# Fitting a minibinder to a Rieske protein

A tryptophan lies on one strand of this binding site, offering a broad aromatic face among polar and positively charged neighbours. The target is a Rieske (2Fe-2S) protein from the TACK group, and the binder is an 84-residue minibinder.

Target sequence: MEGRTVPWVRLCEVDEIPVGGKKRFKVEGREVLLVRLEDGFYAVDNRCPHAGCRLSYYGQVWSRKRIMCSCHGAVFSLENGRVLEGPAEKSLKTYRVEVRGGEVFVEL

Starting binder: MKKYKEPKIEIKIKGDIPMINVFFKDKDGKKKILQLVYAEIMGDPVYGAYDYQYDDEDSLIGYLIAESDSLKEVLDVFLEELNQ

Predicted starting complex, target first:
Amino acid sequence: MEGRTVPWVRLCEVDEIPVGGKKRFKVEGREVLLVRLEDGFYAVDNRCPHAGCRLSYYGQVWSRKRIMCSCHGAVFSLENGRVLEGPAEKSLKTYRVEVRGGEVFVEL
Amino acid sequence: MKKYKEPKIEIKIKGDIPMINVFFKDKDGKKKILQLVYAEIMGDPVYGAYDYQYDDEDSLIGYLIAESDSLKEVLDVFLEELNQ
């Protein structure tokens, strides 16, 4: 961010995703998964860093802002992407999310 | 002719995680999946029940309706939801 503008990209209207839902977006050559929880939105890579399974289908949201990839059971924090349970070794990339005028934006 | 007056039960393994899926339609006719899942998270066994519906072919919308290390507690919620 030092002297560089990182683009904010519009994903959807807030109401497009119900609380507890998730949706995949293709943005500037990336697949981003947007997750809506009671306290707001979280954005992560849509591909599990272990085997590349799409989290839009294989992802299961557990309490305390955790997402599990059901392919092999890897668990990640939605807040910071840390691996909470293997076999994944690499963190799940997270993205900053903002809501502006009823629309959801992600910072790539 | 009504297709689904009673739930259809299917037991599947999705990836490597064992789960039970019950496919049914709610009172509004929407296709739903009630799912029971077993996992080990940070070495601790945990059971979850999920209430899903399809967004599209390869994406699900839904949320966790019960989570506990007690199968009975999660199963009670799961069965309560089935009896809607």
């Amino acid at each position: 961010m030092e002297g560089r503008t990182v683009p904010w990209v519009r994903l959807c209207e807030v109401d497009e995703i119900p609380v507890g839902g998730k949706k995949r977006f293709k943005v500037e050559g990336r697949e981003v998964l947007l997750v809506r929880l009671e306290d707001g939105f979280y954005a992560v890579d849509n591909r599990c860093p272990h085997a590349g399974c799409r989290l839009s289908y294989y992802g299961q949201v557990w309490s305390r802002k955790r997402i599990m990839c059901s392919c092999h059971g890897a668990v990640f924090s939605l807040e910071n992407g840390r691996v909470l349970e293997g076999p994944a070794e690499k963190s799940l990339k997270t993205y900053r999310v903002e809501v502006r005028g009823g629309e959801v934006f992600v910072e790539l | 002719m009504k297709k689904y007056k009673e739930p259809k039960i299917e037991i599947k393994i999705k990836g490597d995680i064992p789960m039970i899926n019950v496919f049914f339609k709610d009172k509004d006719g929407k296709k739903k999946i009630l799912q029971l899942v077993y996992a080990e998270i940070m070495g601790d066994p945990v059971y979850g029940a999920y209430d899903y519906q399809y967004d599209d072919e390869d994406s699900l919308i839904g949320y966790l309706i019960a989570e506990s290390d007690s199968l009975k507690e999660v199963l009670d919620v799961f069965l309560e939801e089935l009896n809607q």

All structures and binding outcomes here are computed, not measured. Each trial makes replacements in the working design, the best binder so far, and is compared with it.

## Trial 1

What does E to V at position 67, on binder strand 6, do?

Result: It is predicted to impair binding severely. Binder E67 rests against target W62, hydrogen-bonds to S63 and forms a salt bridge with R66. Valine's side chain can make neither polar link, which probably matters, though the variant has no reliable pose to inspect.

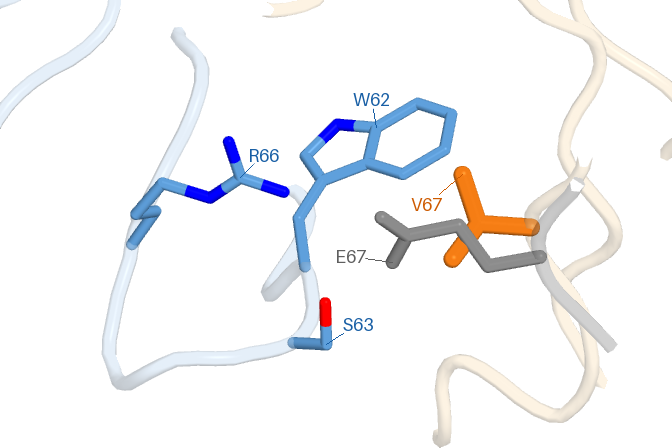
E to V at position 67 overlaid on the earlier pose, with the old side chain gray, the new one orange and target W62, S63 and R66 blue. Here and below, any dashes link polar atoms that lie close in one sampled model; the text follows the consensus of the predictions, so the two can differ.

## Trial 2

How do M to G at position 19, Y to W at position 52 and D to E at position 58 fare together?

Result: The variant is a poorer predicted binder. Binder W52 lies against target K22 and Q60, and E58 keeps the salt bridge to target R54. However, G19 makes no lasting contact, and binder I17 leaves target M68. No single replacement can be blamed.

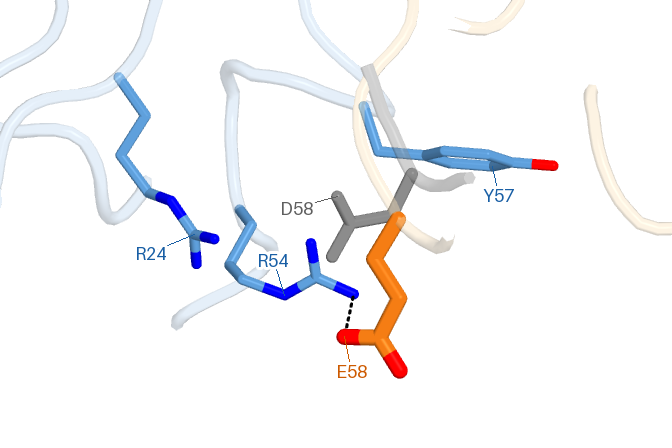
D to E at position 58, with target R24, R54 and Y57.

## Trial 3

What follows from Y to D at position 50, on strand 4?

Result: This is predicted to diminish binding. The binder's tyrosine covers target Q60 and V61 and hydrogen-bonds to the V61 backbone. Aspartate pairs with target K22, but loses V61 as the pose shifts. The new charge pair apparently cannot make up for the ring.

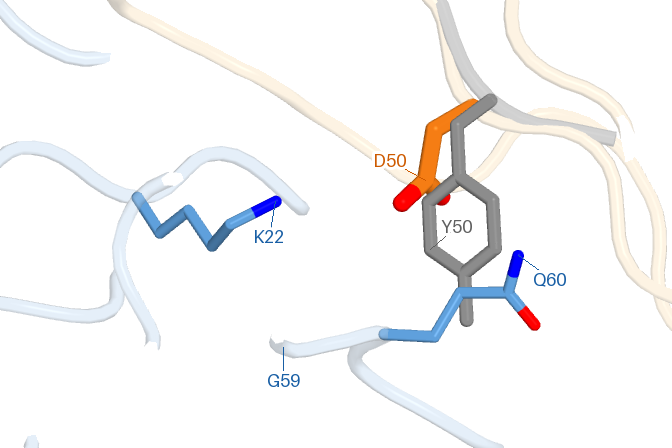
Y to D at position 50 in the new pose, with target K22, G59 and Q60.

## Trial 4

What about D to N at position 58, in a binder loop?

Result: Binding is predicted to diminish. Asparagine keeps the size but drops the charge, and the salt bridge to target R54 disappears. So does the backbone bond between binder L60 and target S56, suggesting that the bridge helps position this stretch.

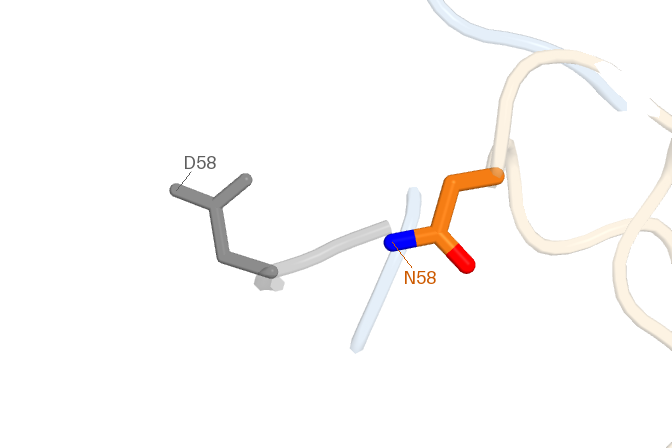
D to N at position 58, with the old binder overlaid on the new pose.

## Trial 5

What comes of G to N at position 15, A to G at position 39 and D to Y at position 55?

Result: The trio is predicted to impair binding. Binder N15 reaches target C71 and H72, and Y55 meets target K23. But G39 lacks the methyl group that touches target M68, and binder I17 also loses M68. Uncovering that methionine may outweigh the gains.

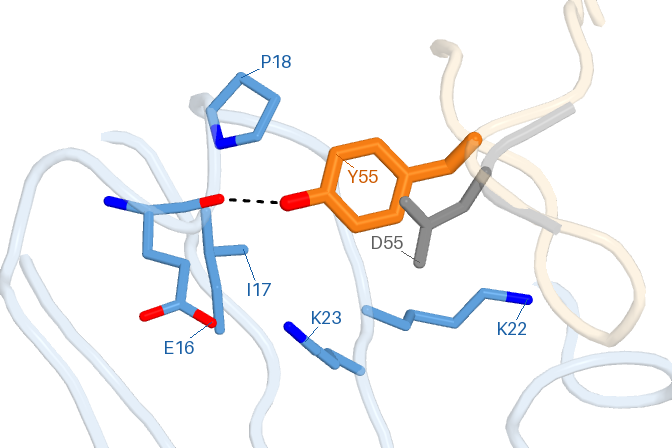
D to Y at position 55, with target E16, P18 and K23.

## Trial 6

How does E to Y at position 40, on strand 3, fare?

Result: It gives a poorer predicted binder. Either side chain only grazes target E85, so local contacts offer no explanation. Farther away, binder L60 loses its backbone bond to target S56.

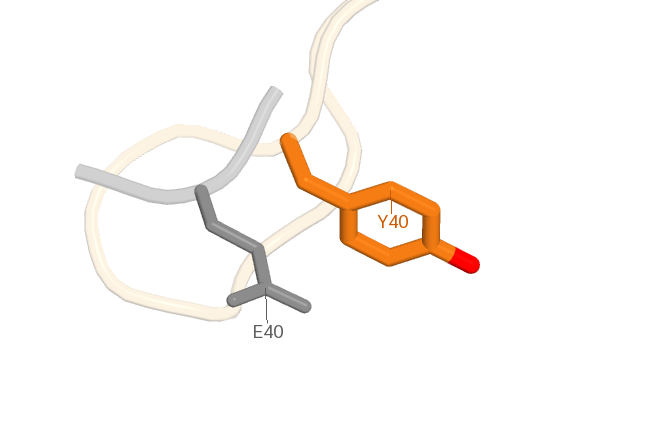
E to Y at position 40.

## Trial 7

What happens with E to W at position 40 and E to Q at position 67?

Result: The pair is predicted to diminish binding. Binder Q67 still leans on target W62 but loses the bonds to S63 and R66, while W40 hardly reaches the target. This fits a need for charge at 67, although an aromatic at 40 is also unfavorable alone in trial 6.

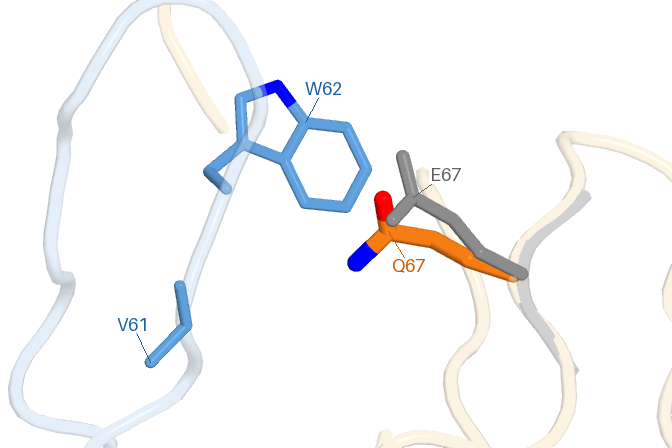
E to Q at position 67 in the new pose, with target V61 and W62.

## Trial 8

What is the effect of M to Y at position 19, Y to T at position 47 and Y to L at position 52?

Result: The variant is a much poorer predicted binder. All three original side chains only brush the target, and no dependable pose emerges, so contacts cannot explain the drop. Disturbed packing within the binder's strands is one possibility.

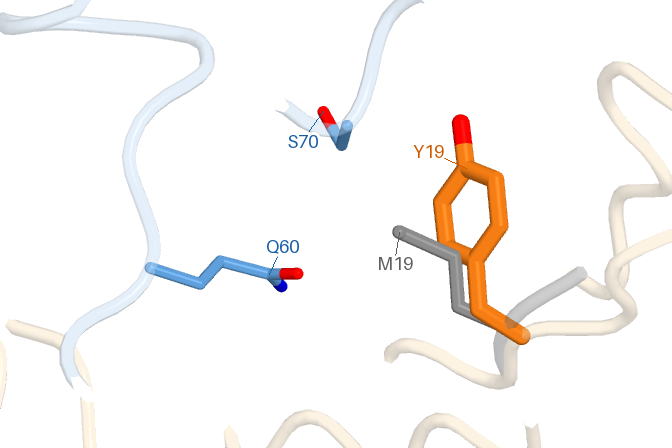
M to Y at position 19 overlaid on the earlier pose, with target Q60 and S70.

## Trial 9

How do D to N at position 44 and Y to R at position 63 fare?

Result: They are predicted to boost binding, and both enter the working design. Binder Y63 touches target G20, whereas the long, flexible arginine also reaches P18. Position 44 makes no lasting contact either way. The added reach may help, but neither replacement is tested alone.

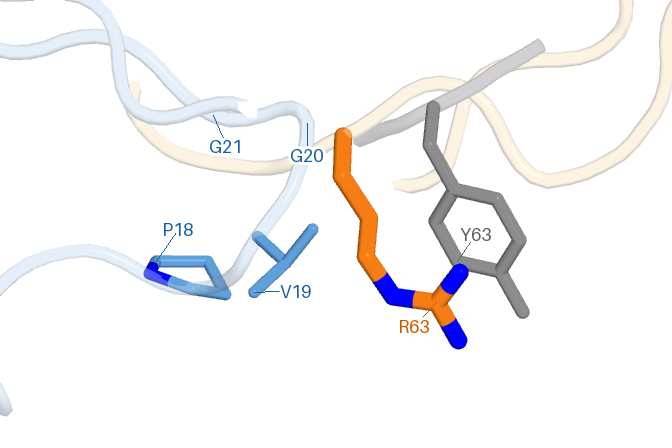
Y to R at position 63, with target P18, V19 and G20.

## Trial 10

What follows from K to V at position 12, K to I at position 14 and D to M at position 58?

Result: Predicted binding is about unchanged, and the working design stays. Binder position 14 trades target C71 for Y58 and S70, M58 rests against target Y57, and V12 stays clear. Binder D58 has no salt bridge in this working design, which may explain why losing its charge is tolerated.

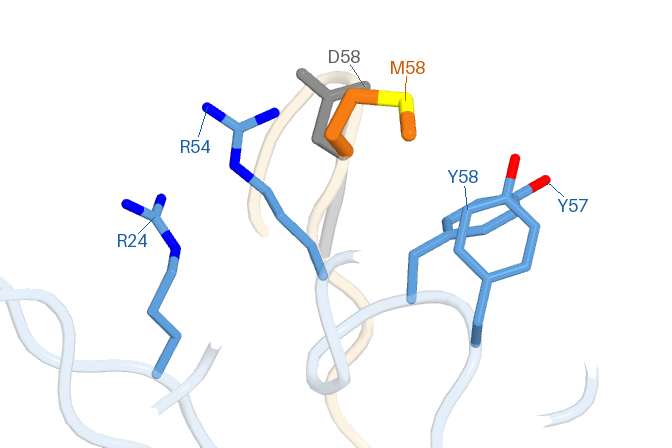
D to M at position 58, with target R24, R54 and Y57.

## Trial 11

What about K to R at position 12 and G to K at position 15?

Result: The variant is a comparable predicted binder and is not kept. Neither position holds a contact with the target before or after, so the added positive charge seems to find no partner.

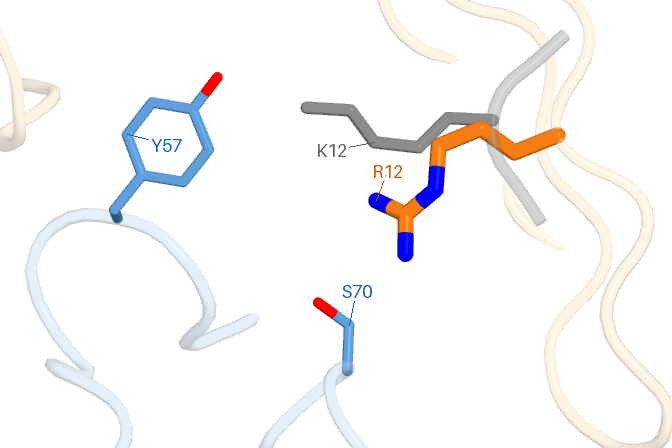
K to R at position 12, with target Y57 and S70.

## Trial 12

What does Y to W at position 52, on strand 4, do alone?

Result: It is predicted to improve binding and joins the working design. Tryptophan gives up tyrosine's hydrogen bond to target Q60 but stays against K22, where a larger ring plausibly suits the lysine's long chain. Binder Y50 and Y54 gain contact with target V61 and Y57, respectively. The loss in trial 2 may therefore stem from the accompanying replacements or the earlier background.

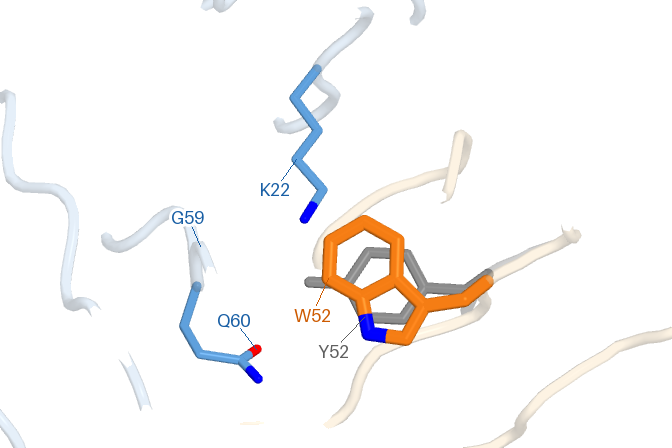
Y to W at position 52, with target K22, G59 and Q60.

## Trial 13

How does E to D at position 57, in a loop, fare?

Result: This shortening is predicted to impair binding. The binder's glutamate only skims target Y57, and aspartate makes no lasting contact. The cost seems indirect, as binder Y54 leaves target Y57 and binder D58 loses contacts with target R54 and S56.

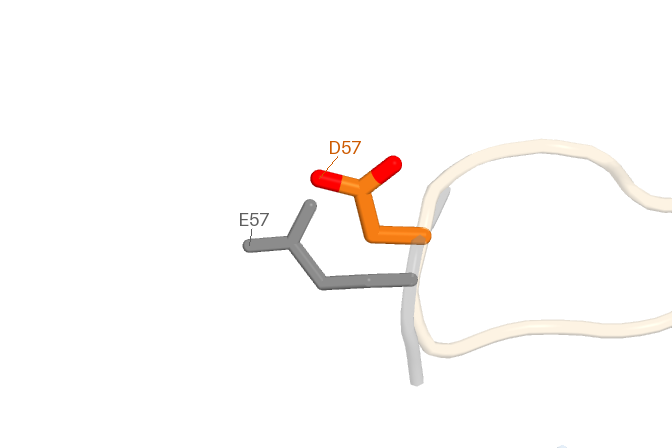
E to D at position 57.

## Trial 14

What comes of D to V at position 16, I to M at position 17 and E to S at position 57?

Result: Together they make a poorer predicted binder. Binder V16 gains target S70 and H72, M17 trades target G73 for Q60, and S57 stays clear. Binder D56 and D58 both lose salt bridges to target R24, perhaps outweighing the new packing.

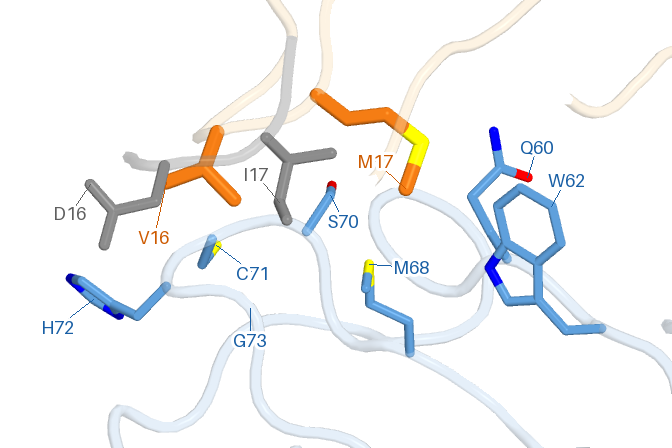
I to M at position 17 and D to V at position 16, with target M68, S70 and H72.

## Trial 15

What is the effect of Q to E at position 53, on strand 4?

Result: Binding is predicted to diminish sharply. Neither residue holds a target contact, yet binder Y54 leaves target Y57 and binder D58 loses its bridge to target R24. Another negative charge may unsettle the already acidic stretch from binder D55 to D58.

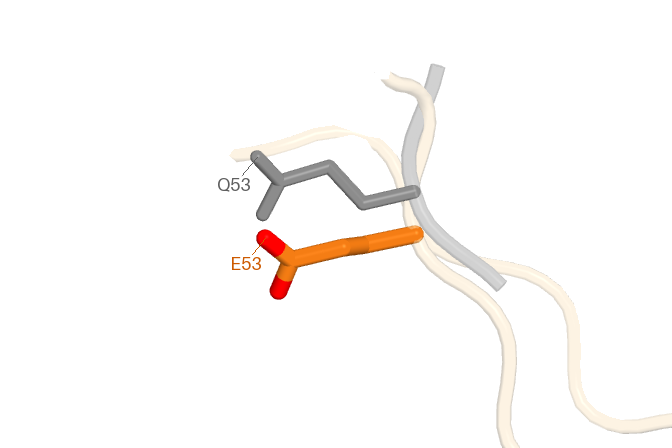
Q to E at position 53.

## Trial 16

What happens with Y to Q at position 50?

Result: The variant is a far poorer predicted binder. Glutamine preserves the hydrogen bond to the target's V61 backbone but loses the packing against Q60 and V61. Taken with trial 3, this suggests that the aromatic ring itself matters.

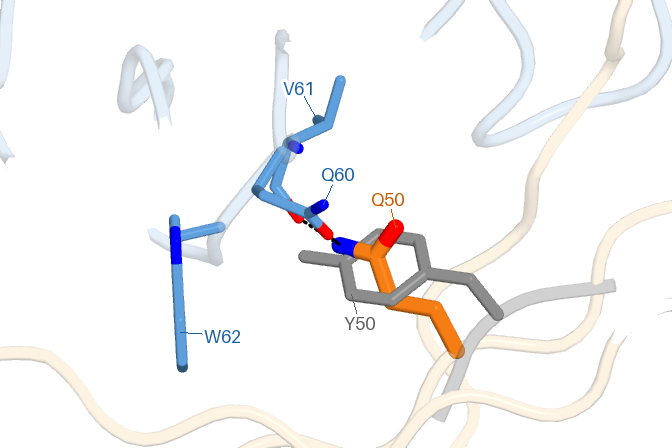
Y to Q at position 50, with target Q60, V61 and W62.

## Trial 17

How do I to V at position 41 and D to E at position 58 fare?

Result: These replacements are predicted to impair binding. The shorter binder V41 keeps target R66 and V75 but no longer reaches W62. The longer E58 bridges to target R54 alone, where aspartate also engages R24. Either loss could be responsible.

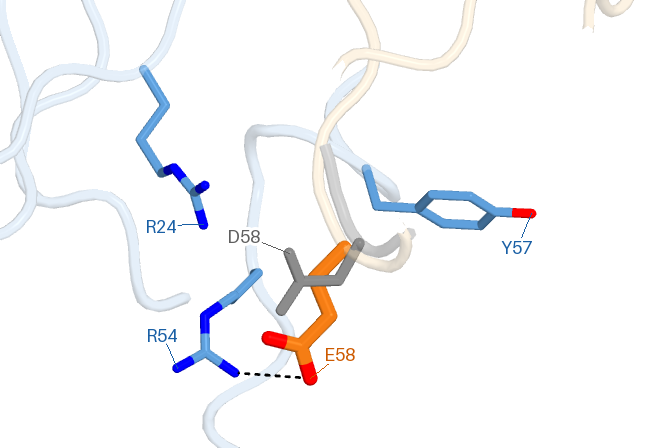
D to E at position 58, with target R24, R54 and Y57.

## Trial 18

What follows from P to A at position 18, E to D at position 57 and I to V at position 61?

Result: The variant is a better predicted binder and becomes the working design. Binder A18 and D57 make no lasting target contact, and V61 touches target K23 as isoleucine does. Binder K14 gains a hydrogen bond to the target's C71 backbone, and M19 meets target S70. Removing proline may relax strand 2, but credit cannot be assigned. Since D57 alone is unfavorable in trial 13, context evidently matters.

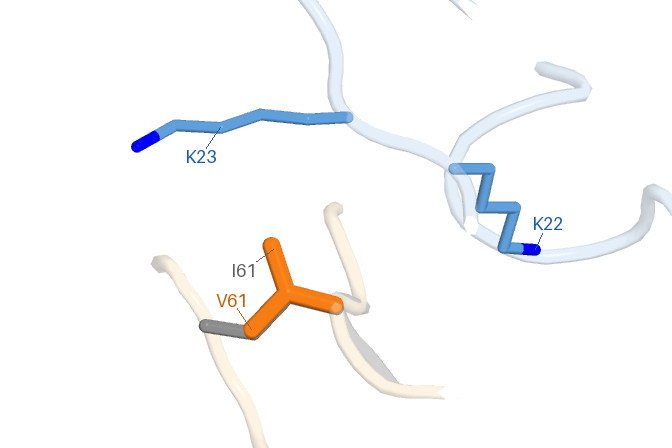
I to V at position 61, with target K22 and K23.

## Trial 19

What about I to N at position 17, S to Q at position 59 and G to F at position 62?

Result: The combination is predicted to impair binding greatly. Binder Q59 gains target K23 and R24, while N17 keeps target M68 but loses G73. Binder F62 settles against target K22 and Q60 as W52 leaves K22 and Y50 loses packing with target V61. The phenylalanine may crowd those rings, though it is not tested alone.

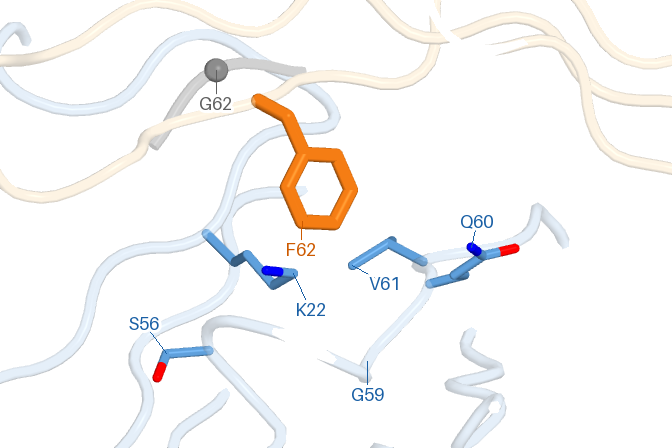
G to F at position 62, with target K22, Q60 and V61.

## What the predictions favor

The best design comes from trial 18 and carries N44, R63, W52, A18, D57 and V61. It is a far better predicted binder than the start, with a confidently modelled interface.

Final binder: MKKYKEPKIEIKIKGDIAMINVFFKDKDGKKKILQLVYAEIMGNPVYGAYDWQYDDDDSLVGRLIAESDSLKEVLDVFLEELNQ

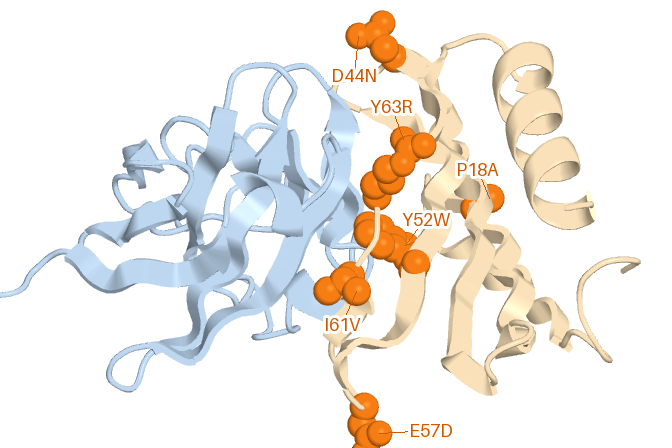
The final complex, with the target pale blue, the binder pale orange and side chains that differ from the start as orange spheres.

The predictions favor nonpolar cover for target W62, supplied by binder V37, I41 and V46, and for target M68, supplied by I17 and A39. Beside W62, they favor glutamate at binder position 67 to engage target S63 and R66.

Along strand 4, they favor tyrosine at 50 against target Q60 and V61, and tryptophan at 52 against target K22. Aspartates at binder positions 56 and 58 complement target R24, with D58 also reaching R54. Binder R63 fits against target P18 and G20, though its own contribution is unproven.

The predictions argue against removing the ring at 50 or the charge at 67, adding an acid at 53 or an aromatic at 40, and accepting new contacts that displace established ones.